We begin with an antibody Fv set against a universal stress protein from Bacillaceae.

Here is the starting design: VH: QVQLVQSGAEVKKPGASVKVSCKAFGYTFTSFFLHWVRQAPGQGLEWVGWIQPLVGSTRYAQKFQGRVTMTRDTSISTAYMELSRLRSDDTAVYYCARANRHVDLALDSWGQGTMVTVSS VL: DIQMTQSPSSVSASVGDRVTIACQASQYIGSFLNWYQQRPGKAPQLLIYKASNLQSGVPSRFSGSGSGTDFTLTINSLQPEDFATYYCQQGKKLPWTFGGGTKLEIK

And here is the target: MLRLKSILLASDGSPHASKAAEHVVTLLKGGTEYKLMIVHVIDHEASKRDAWLCMNPGARQREREEKLKPVCNIFEKAELAYSVNLTKGDPAEEIMLCSQKENVDMIVIGSRGLNAIQELMLGSVCHKVVQKADRPVLVVR

The two are predicted to dock like this:
Amino acid sequence: MLRLKSILLASDGSPHASKAAEHVVTLLKGGTEYKLMIVHVIDHEASKRDAWLCMNPGARQREREEKLKPVCNIFEKAELAYSVNLTKGDPAEEIMLCSQKENVDMIVIGSRGLNAIQELMLGSVCHKVVQKADRPVLVVR
Amino acid sequence: QVQLVQSGAEVKKPGASVKVSCKAFGYTFTSFFLHWVRQAPGQGLEWVGWIQPLVGSTRYAQKFQGRVTMTRDTSISTAYMELSRLRSDDTAVYYCARANRHVDLALDSWGQGTMVTVSS
Amino acid sequence: DIQMTQSPSSVSASVGDRVTIACQASQYIGSFLNWYQQRPGKAPQLLIYKASNLQSGVPSRFSGSGSGTDFTLTINSLQPEDFATYYCQQGKKLPWTFGGGTKLEIK
């Protein structure tokens, strides 16, 4: 069985990201050693819509806090320590770069993101990460 | 270089409140938990609580629940601890300290401390 | 709450000596134990995390051992700058708690 010491959770604030966080809690229950990092990627295309919000910088900050709060609350309720990496760029590429830089044992990602149209389809970010990652990927449905 | 710089010493009367600040340098303020620990003169260390600066969530030791409030301002990378209804046994040095991002929850960087003296 | 008991409360030693400080938790904490060094008038500094891992910049004469409930900090070949107070801390369960400290004094 793979010994998990370091986990990267990719989160966009969607319900699937919250389900992924709950599964991470289950994976780490009873473990004595772990490193837990949340990565949140600001998409280049999302940055254009966020420019509409630039007229209210406080609202942009609050929106990002609201997106991440559910995942953070899940870990805090479970008394798990974590860190957060906020990056900007292509979500799949940034997730993989973060996983390499931090040399994580596993990437955990929800099967669908905020913009998912069909419940059973893999999101485009999830698909790219599964296809191209150089380490274990756990997809949580 | 990671650095935590705290506000200066305070002298207060019983029943008053105190608010101590802790400004972070050299790291991403919102990425790590920040803890508050106090030390009465000649005594050991006592954990007060933590704040997660990204989302503003907090946890307090039971003995401070209802008297302590931890807040932050992410625009200036500064955390605050406010302790109300001060008593003489609240006289202590108050430290802010950054937790590392591992499960061991070690406090890897400490502020210089803020002396709070409560006297009649 | 998890009580942390340190012993001895103080120790006198000479430069070059080997010093051992014990820390006991009132309940199982696994390896979630950290050690701090505090020099007079200064903030604590992280020395050892997760029972046995040296913090960056800490000399190799320091070592930590133990798991479960019984832990030890060892200083081999004591140096003048090592005269300080040492605290253990459990990070397993909130509220986090510290040992009462061990003051290391020059003989």
């Amino acid at each position: 069985m793979l010994r998990l010491k370091s986990i990267l959770l990719a989160s966009d604030g969607s319900p699937h990201a919250s389900k992924a966080a709950e599964h991470v809690v289950t994976l780490l229950k009873g473990g004595t050693e772990y490193k837990l990092m949340i990565v949140h990627v600001i998409d280049h295309e999302a940055s254009k819509r966020d420019a509409w919000l630039c007229m209210n910088p406080g609202a942009r900050q609050r929106e990002r806090e609201e997106k991440l709060k559910p995942v953070c609350n899940i870990f805090e309720k479970a008394e798990l320590a974590y860190s957060v990496n906020l990056t900007k760029g292509d979500p799949a590429e940034e997730i993989m770069l973060c996983s390499q830089k931090e040399n994580v044992d596993m990437i955990v990602i929800g099967s669908r993101g905020l913009n998912a149209i069909q419940e059973l389809m893999l999101g485009s970010v999830c698909h790219k990460v599964v296809q191209k990652a150089d380490r274990p990927v756990l997809v949580v449905r | 270089q990671v650095q935590l710089v705290q506000s200066g010493a305070e002298v207060k009367k019983p029943g008053a409140s105190v608010k101590v600040s802790c400004k972070a340098f050299g790291y991403t303020f919102t990425s790590f938990f920040l803890h508050w620990v106090r030390q009465a003169p000649g005594q050991g260390l006592e954990w007060v609580g933590w704040i997660q600066p990204l989302v503003g969530s907090t946890r307090y030791a039971q003995k401070f629940q209802g008297r302590v409030t931890m807040t932050r301002d992410t625009s200036i990378s500064t955390a605050y601890m406010e302790l109300s209804r001060l008593r003489s046994d609240d006289t202590a040095v108050y430290y802010c300290a950054r937790a590392n991002r591992h499960v061991d929850l070690a406090l890897d960087s400490w502020g210089q401390g803020t002396m709070v003296t409560v006297s009649s | 709450d998890i009580q942390m008991t340190q012993s001895p409360s103080s120790v006198s030693a000479s430069v070059g000596d080997r010093v051992t400080i014990a820390c006991q938790a009132s309940q199982y904490i696994g390896s979630f134990l950290n050690w701090y060094q505090q020099r007079p008038g200064k903030a604590p500094q992280l020395l050892i995390y997760k029972a046995s891992n040296l913090q960056s910049g800490v000399p190799s004469r320091f070592s930590g051992s133990g798991s479960g409930t019984d832990f030890t900090l060892t200083i081999n070949s004591l140096q003048p700058e090592d005269f300080a107070t040492y605290y253990c801390q459990q990070g397993k369960k909130l509220p986090w708690t510290f040992g009462g400290g061990t003051k290391l004094e020059i003989k």

Every structure and outcome we discuss is a computed prediction, plausible but untested by experiment. Numbering is sequential along each chain; HC and LC mark the antibody's heavy and light chains, and unmarked residues are the target's.

Along a target helix, HC W50 and HC S57 meet E76, while HC R59 forms a salt bridge with E79 just beyond. HC F33 and HC Q52 rest against Y82, and HC S31 pairs backbone to backbone with V84. HC R101 lies across strand residues K35, M37 and S83 and pairs with E102. The light chain touches the loop at T32 and E33. This is our first template, the design to beat.

## Variant 1: CDR-H2

Under HC Q52W, predicted affinity goes down sharply. The glutamine sits against Y82, where a bulky indole may not fit, though the variant yields no reliable pose to confirm that.

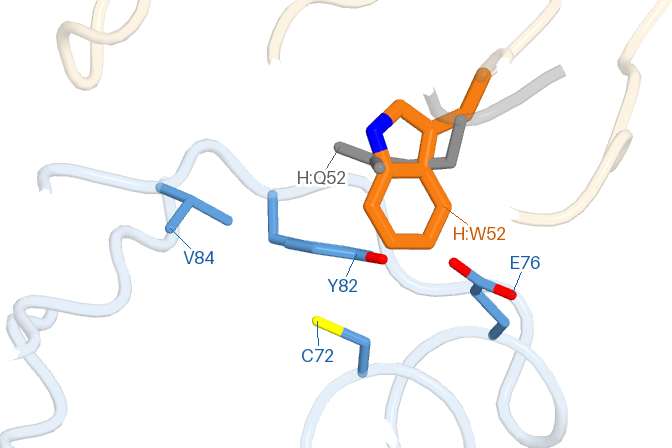
HC Q52W near C72, E76, Y82 and V84, with the old side chain gray, the new one orange and target residues blue. Only one of the repeated predictions is pictured each time, with dashes for its possible hydrogen bonds; the description keeps to bonds found in a majority of the models.

## Variant 2: CDR-H1 and H2

Next is HC S31T/F33Y/R59E, whose modelled binding is far weaker than the template's. The original residues meet V84, Y82 and E79, respectively; the variant cannot be placed with confidence. Glutamate could repel E79, but we cannot separate the three mutations.

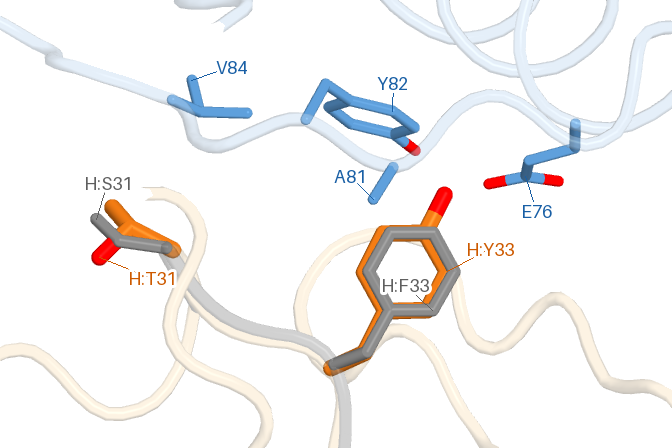
HC S31T/F33Y laid onto the template's pose, near E76, A81, Y82 and V84.

## Variant 3: CDR-H2

Following HC R59N alone, the complex shows severely impaired predicted binding, with no dependable pose. Asparagine is polar, but short and neutral, so it cannot reproduce the salt bridge to E79.

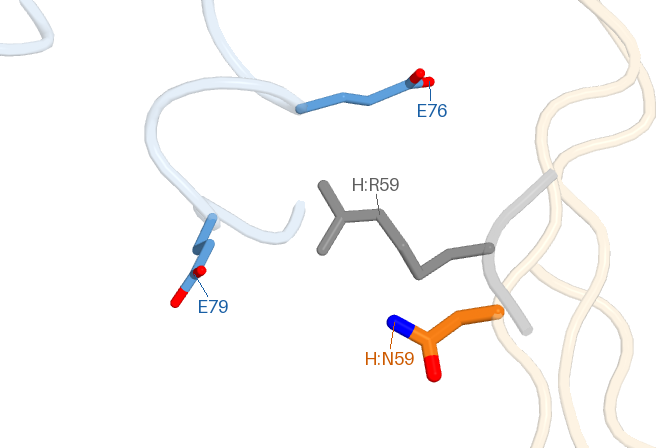
HC R59N beside E76 and E79.

## Variant 4: CDR-H2

Under HC R59G, computed affinity falls steeply, and the placement is uncertain. Glycine offers E79 no side chain at all, again suggesting that arginine's reach and charge matter.

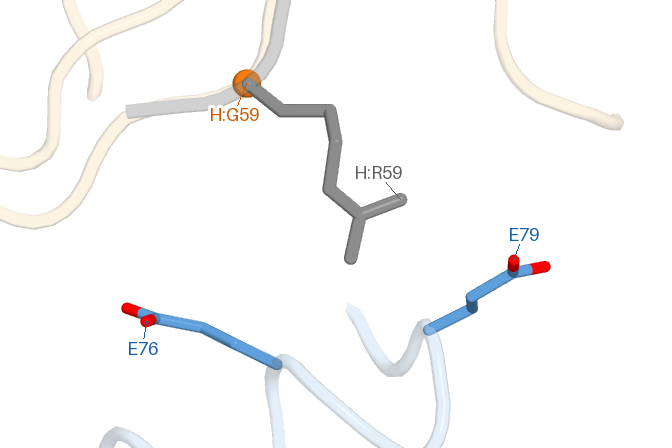
HC R59G beside E76 and E79.

## Variant 5: CDR-H2

Now consider HC Q52I, which is expected to bind far more weakly than the template. No trustworthy pose shows what becomes of the Y82 contact. Since isoleucine and tryptophan both fare badly, the site may need glutamine's slim shape or polar tip.

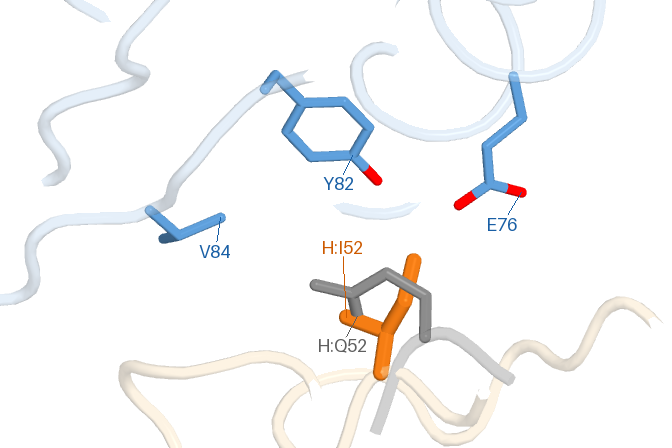
HC Q52I near E76, Y82 and V84.

## Variant 6: CDR-H2, H3 and L1

Following HC Q52Y/R101S with LC F32T, modelled binding is greatly impaired. These mutations replace side chains lying on Y82, the M37 strand and T32. Without a settled pose, we cannot apportion the blame.

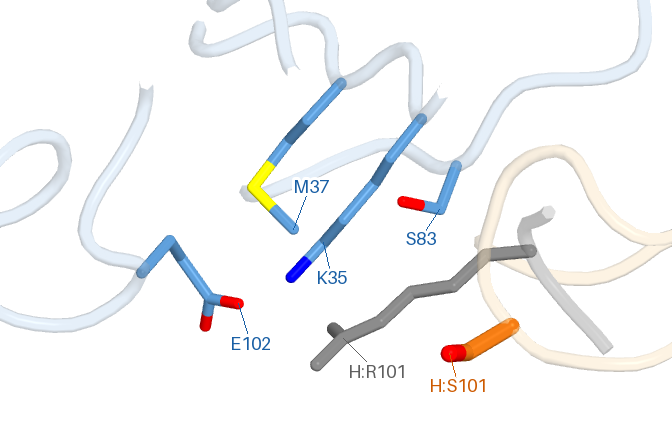
HC R101S laid onto the template's pose, near K35, M37, S83 and E102.

## Variant 7: CDR-H1, H2 and H3

Under HC S31F/R59L/R101T, predicted affinity plunges, and no clear pose emerges. Bulk arrives beside V84, and the arginines paired with E79 and E102 disappear. Losing HC R59 alone might be enough to explain it.

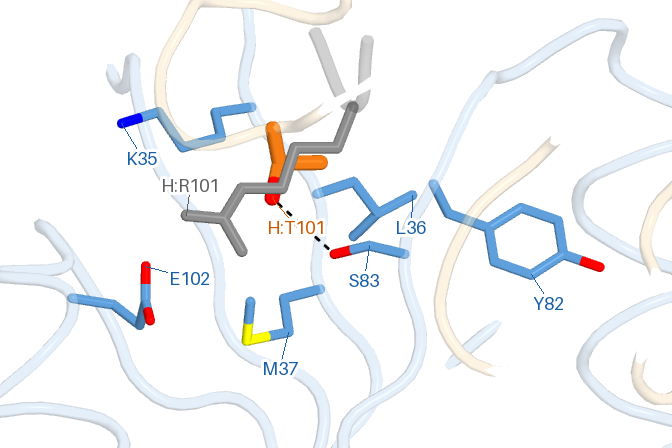
HC R101T near K35, M37, S83 and E102.

## Variant 8: CDR-H1

We turn to HC F32E, whose computed binding is stronger than the template's. Phenylalanine has no stable target contact, whereas glutamate hydrogen-bonds to S83, probably a better use of a position beside a hydroxyl. HC T74 also reaches Q61, although HC S31 gives up part of its bonding to V84 and HC R101 leaves K35. We carry HC F32E forward.

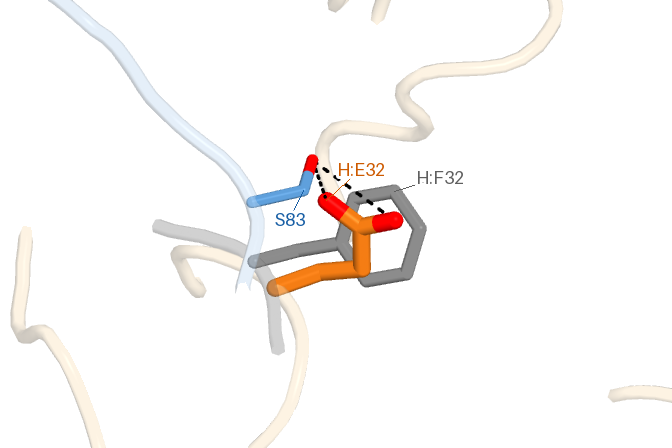
HC F32E beside S83.

## Variant 9: CDR-H2

Following HC V55K, the complex shows badly impaired predicted binding. Valine nestles against L68, K69 and C72 on the helix. A long, charged lysine probably suits neither that greasy patch nor the charge of K69, though its pose is unresolved.

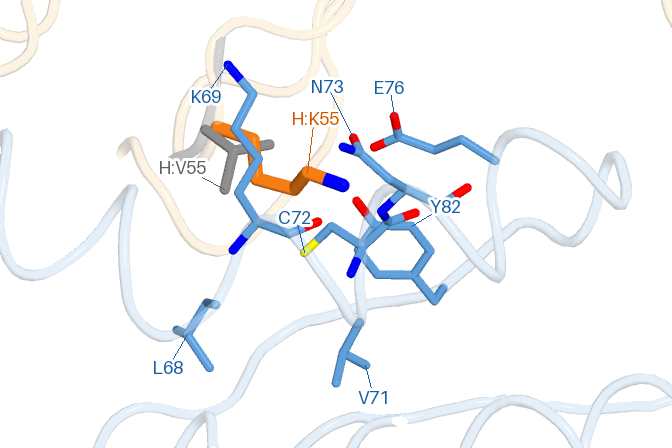
HC V55K laid onto the template's pose, near L68, K69 and C72.

## Variant 10: CDR-H1

Under HC S31I, expected affinity goes down. Isoleucine finds L86, but the backbone pairing with V84 disappears, as does the bond from HC E32 to S83. The branched side chain seems to cost more in hydrogen bonding than it gains in packing.

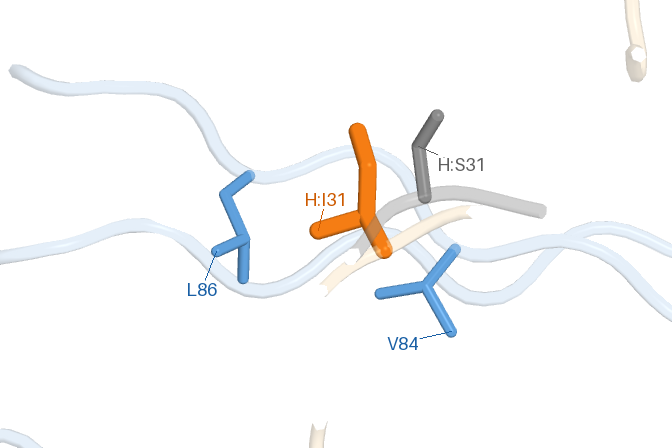
HC S31I near V84 and L86.

## Variant 11: CDR-H3

Here we assess HC L105F, and its modelled binding is stronger than the template's. Leucine touches A81; the broader ring also reaches Y82, a plausible source of the gain. HC R101 regains K35 and hydrogen-bonds to S6, while HC E32 shifts from bonding with S83 to leaning on it. HC L105F joins the template.

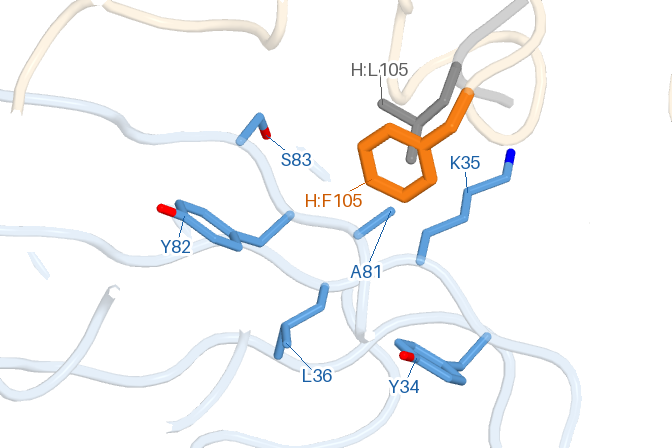
HC L105F near Y34, K35, A81 and Y82.

## Variant 12: CDR-H3

Following HC H102R, predicted binding is essentially unchanged. Histidine's hydrogen bond to E102 becomes a salt bridge, and the backbone bonds to K35. But the new positive charge sits near K101, which may cancel the benefit. We keep histidine.

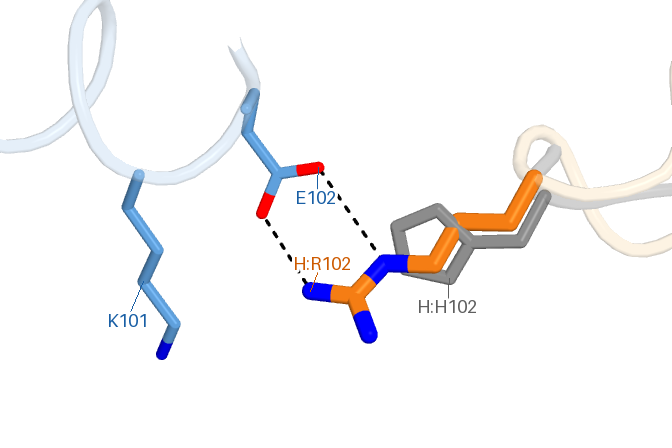
HC H102R beside K101 and E102.

## Variant 13: CDR-H1 and H2

Under HC S31G/F33L/W50S, computed affinity drops heavily. Glycine preserves the V84 pairing, but leucine only grazes E76 and Y82, and serine loses tryptophan's hold on E76. Contacts elsewhere with S83, V84 and E79 also go. Shrinking both aromatics together may hollow out the interface.

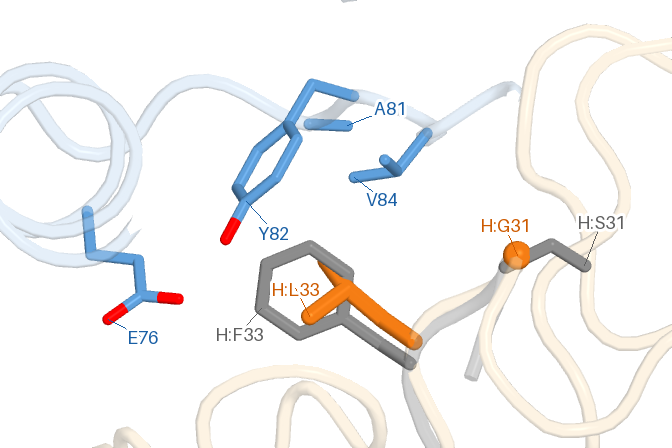
HC S31G/F33L near E76, A81, Y82 and V84.

## Variant 14: CDR-H1 and L2

Take HC E32H/F33H with LC Q55A, whose predicted binding is weaker than the template's. HC H32 scarcely reaches S83, where glutamate rests in the template. Yet HC H33 stays on Y82 and adds hydrogen bonds to its backbone and to E76, while LC position 55 stays off the target. The contacts do not readily explain the decline.

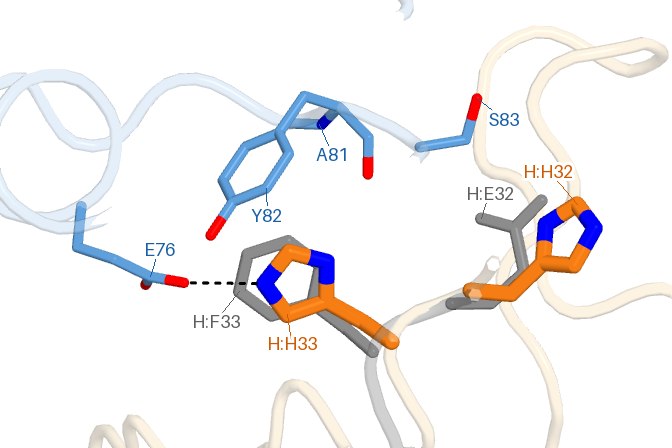
HC E32H/F33H near E76, A81, Y82 and S83.

## Variant 15: CDR-H2

Following HC R59S, modelled binding is severely impaired, with no credible pose. In this template, arginine engages both E79 and the backbone of E76. Serine, like asparagine and glycine, presumably lacks the length and charge to do so.

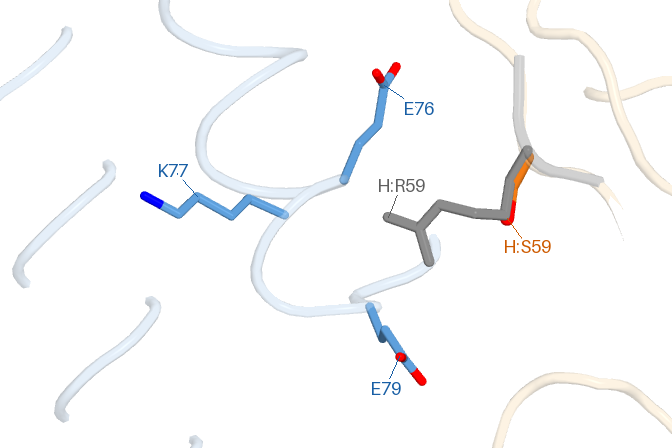
HC R59S laid onto the template's pose, near E76, K77 and E79.

## Variant 16: CDR-H1, H3 and L1

Under HC F33L/R101F with LC S31R, predicted affinity goes up. HC F101 gives up arginine's bonds to S6 and E102 but spreads over K35, L36, M37, S83 and E102. LC R31 trades serine's backbone bond to E33 for a salt bridge, and pairs its backbone with T32.

HC L33 now rests on A81 and Y82, perhaps because HC W50 is present this time, though HC L54 slips off L68 and V84. No single mutation can claim the credit, and all three enter the template.

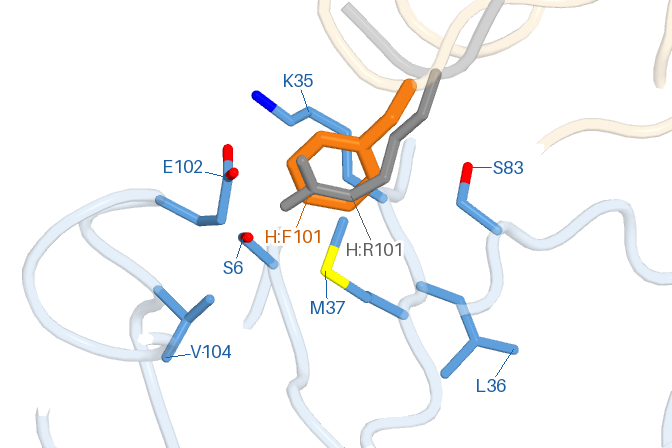
HC R101F near K35, L36, M37, S83 and E102.

## Variant 17: CDR-H3

Now we assess HC D104S, whose computed binding is about on par with the template's. Serine removes a negative charge near E33 but only brushes K35, which aspartate leans on, and LC K50 loses its salt bridge to E33. These effects may offset each other, and aspartate stays.

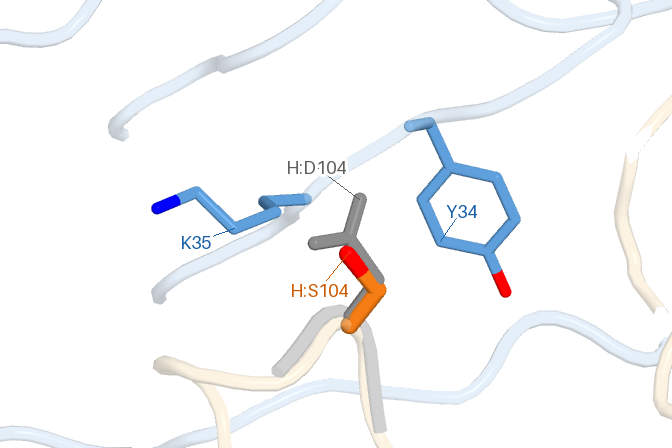
HC D104S beside Y34 and K35.

## What the target wants

The best design overall carries HC F32E/F33L/R101F/L105F and LC S31R. It has a confidently modelled interface and is predicted to bind far better than the start.

Its sequence is: VH: QVQLVQSGAEVKKPGASVKVSCKAFGYTFTSELLHWVRQAPGQGLEWVGWIQPLVGSTRYAQKFQGRVTMTRDTSISTAYMELSRLRSDDTAVYYCARANFHVDFALDSWGQGTMVTVSS VL: DIQMTQSPSSVSASVGDRVTIACQASQYIGRFLNWYQQRPGKAPQLLIYKASNLQSGVPSRFSGSGSGTDFTLTINSLQPEDFATYYCQQGKKLPWTFGGGTKLEIK

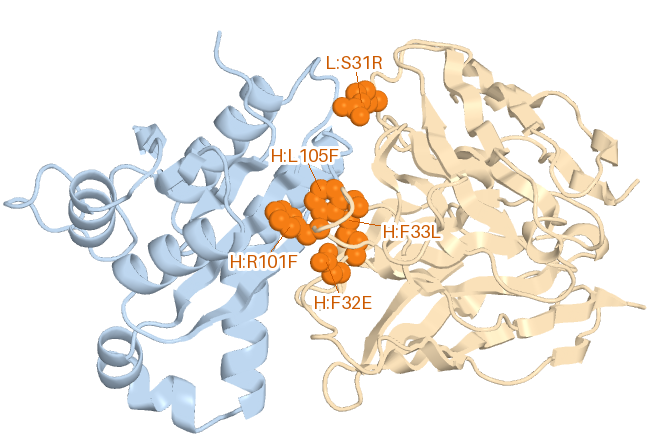
The whole final complex, target pale blue and binder pale orange, with side chains that differ from the start as orange spheres.

Along the helix and the loop after it, the predictions favor compact, nonpolar HC V55 against L68 and C72, broad HC W50 against E76, and slim, polar HC Q52 against Y82. They strongly favor long, positive HC R59 by E76 and E79, although in the final pose it holds E76 without the E79 salt bridge.

Along the strands, they favor small HC S31 pairing with V84, a hydrogen-bond acceptor such as HC E32 for S83, and aromatic HC F105 over A81 and Y82. As a group, they also favor nonpolar HC L33 and HC F101 with positive LC R31 facing E33.

They argue against replacing HC R59, putting hydrophobic bulk in place of HC Q52 or HC S31, swapping HC V55 for lysine, or shrinking HC positions 31, 33 and 50 together.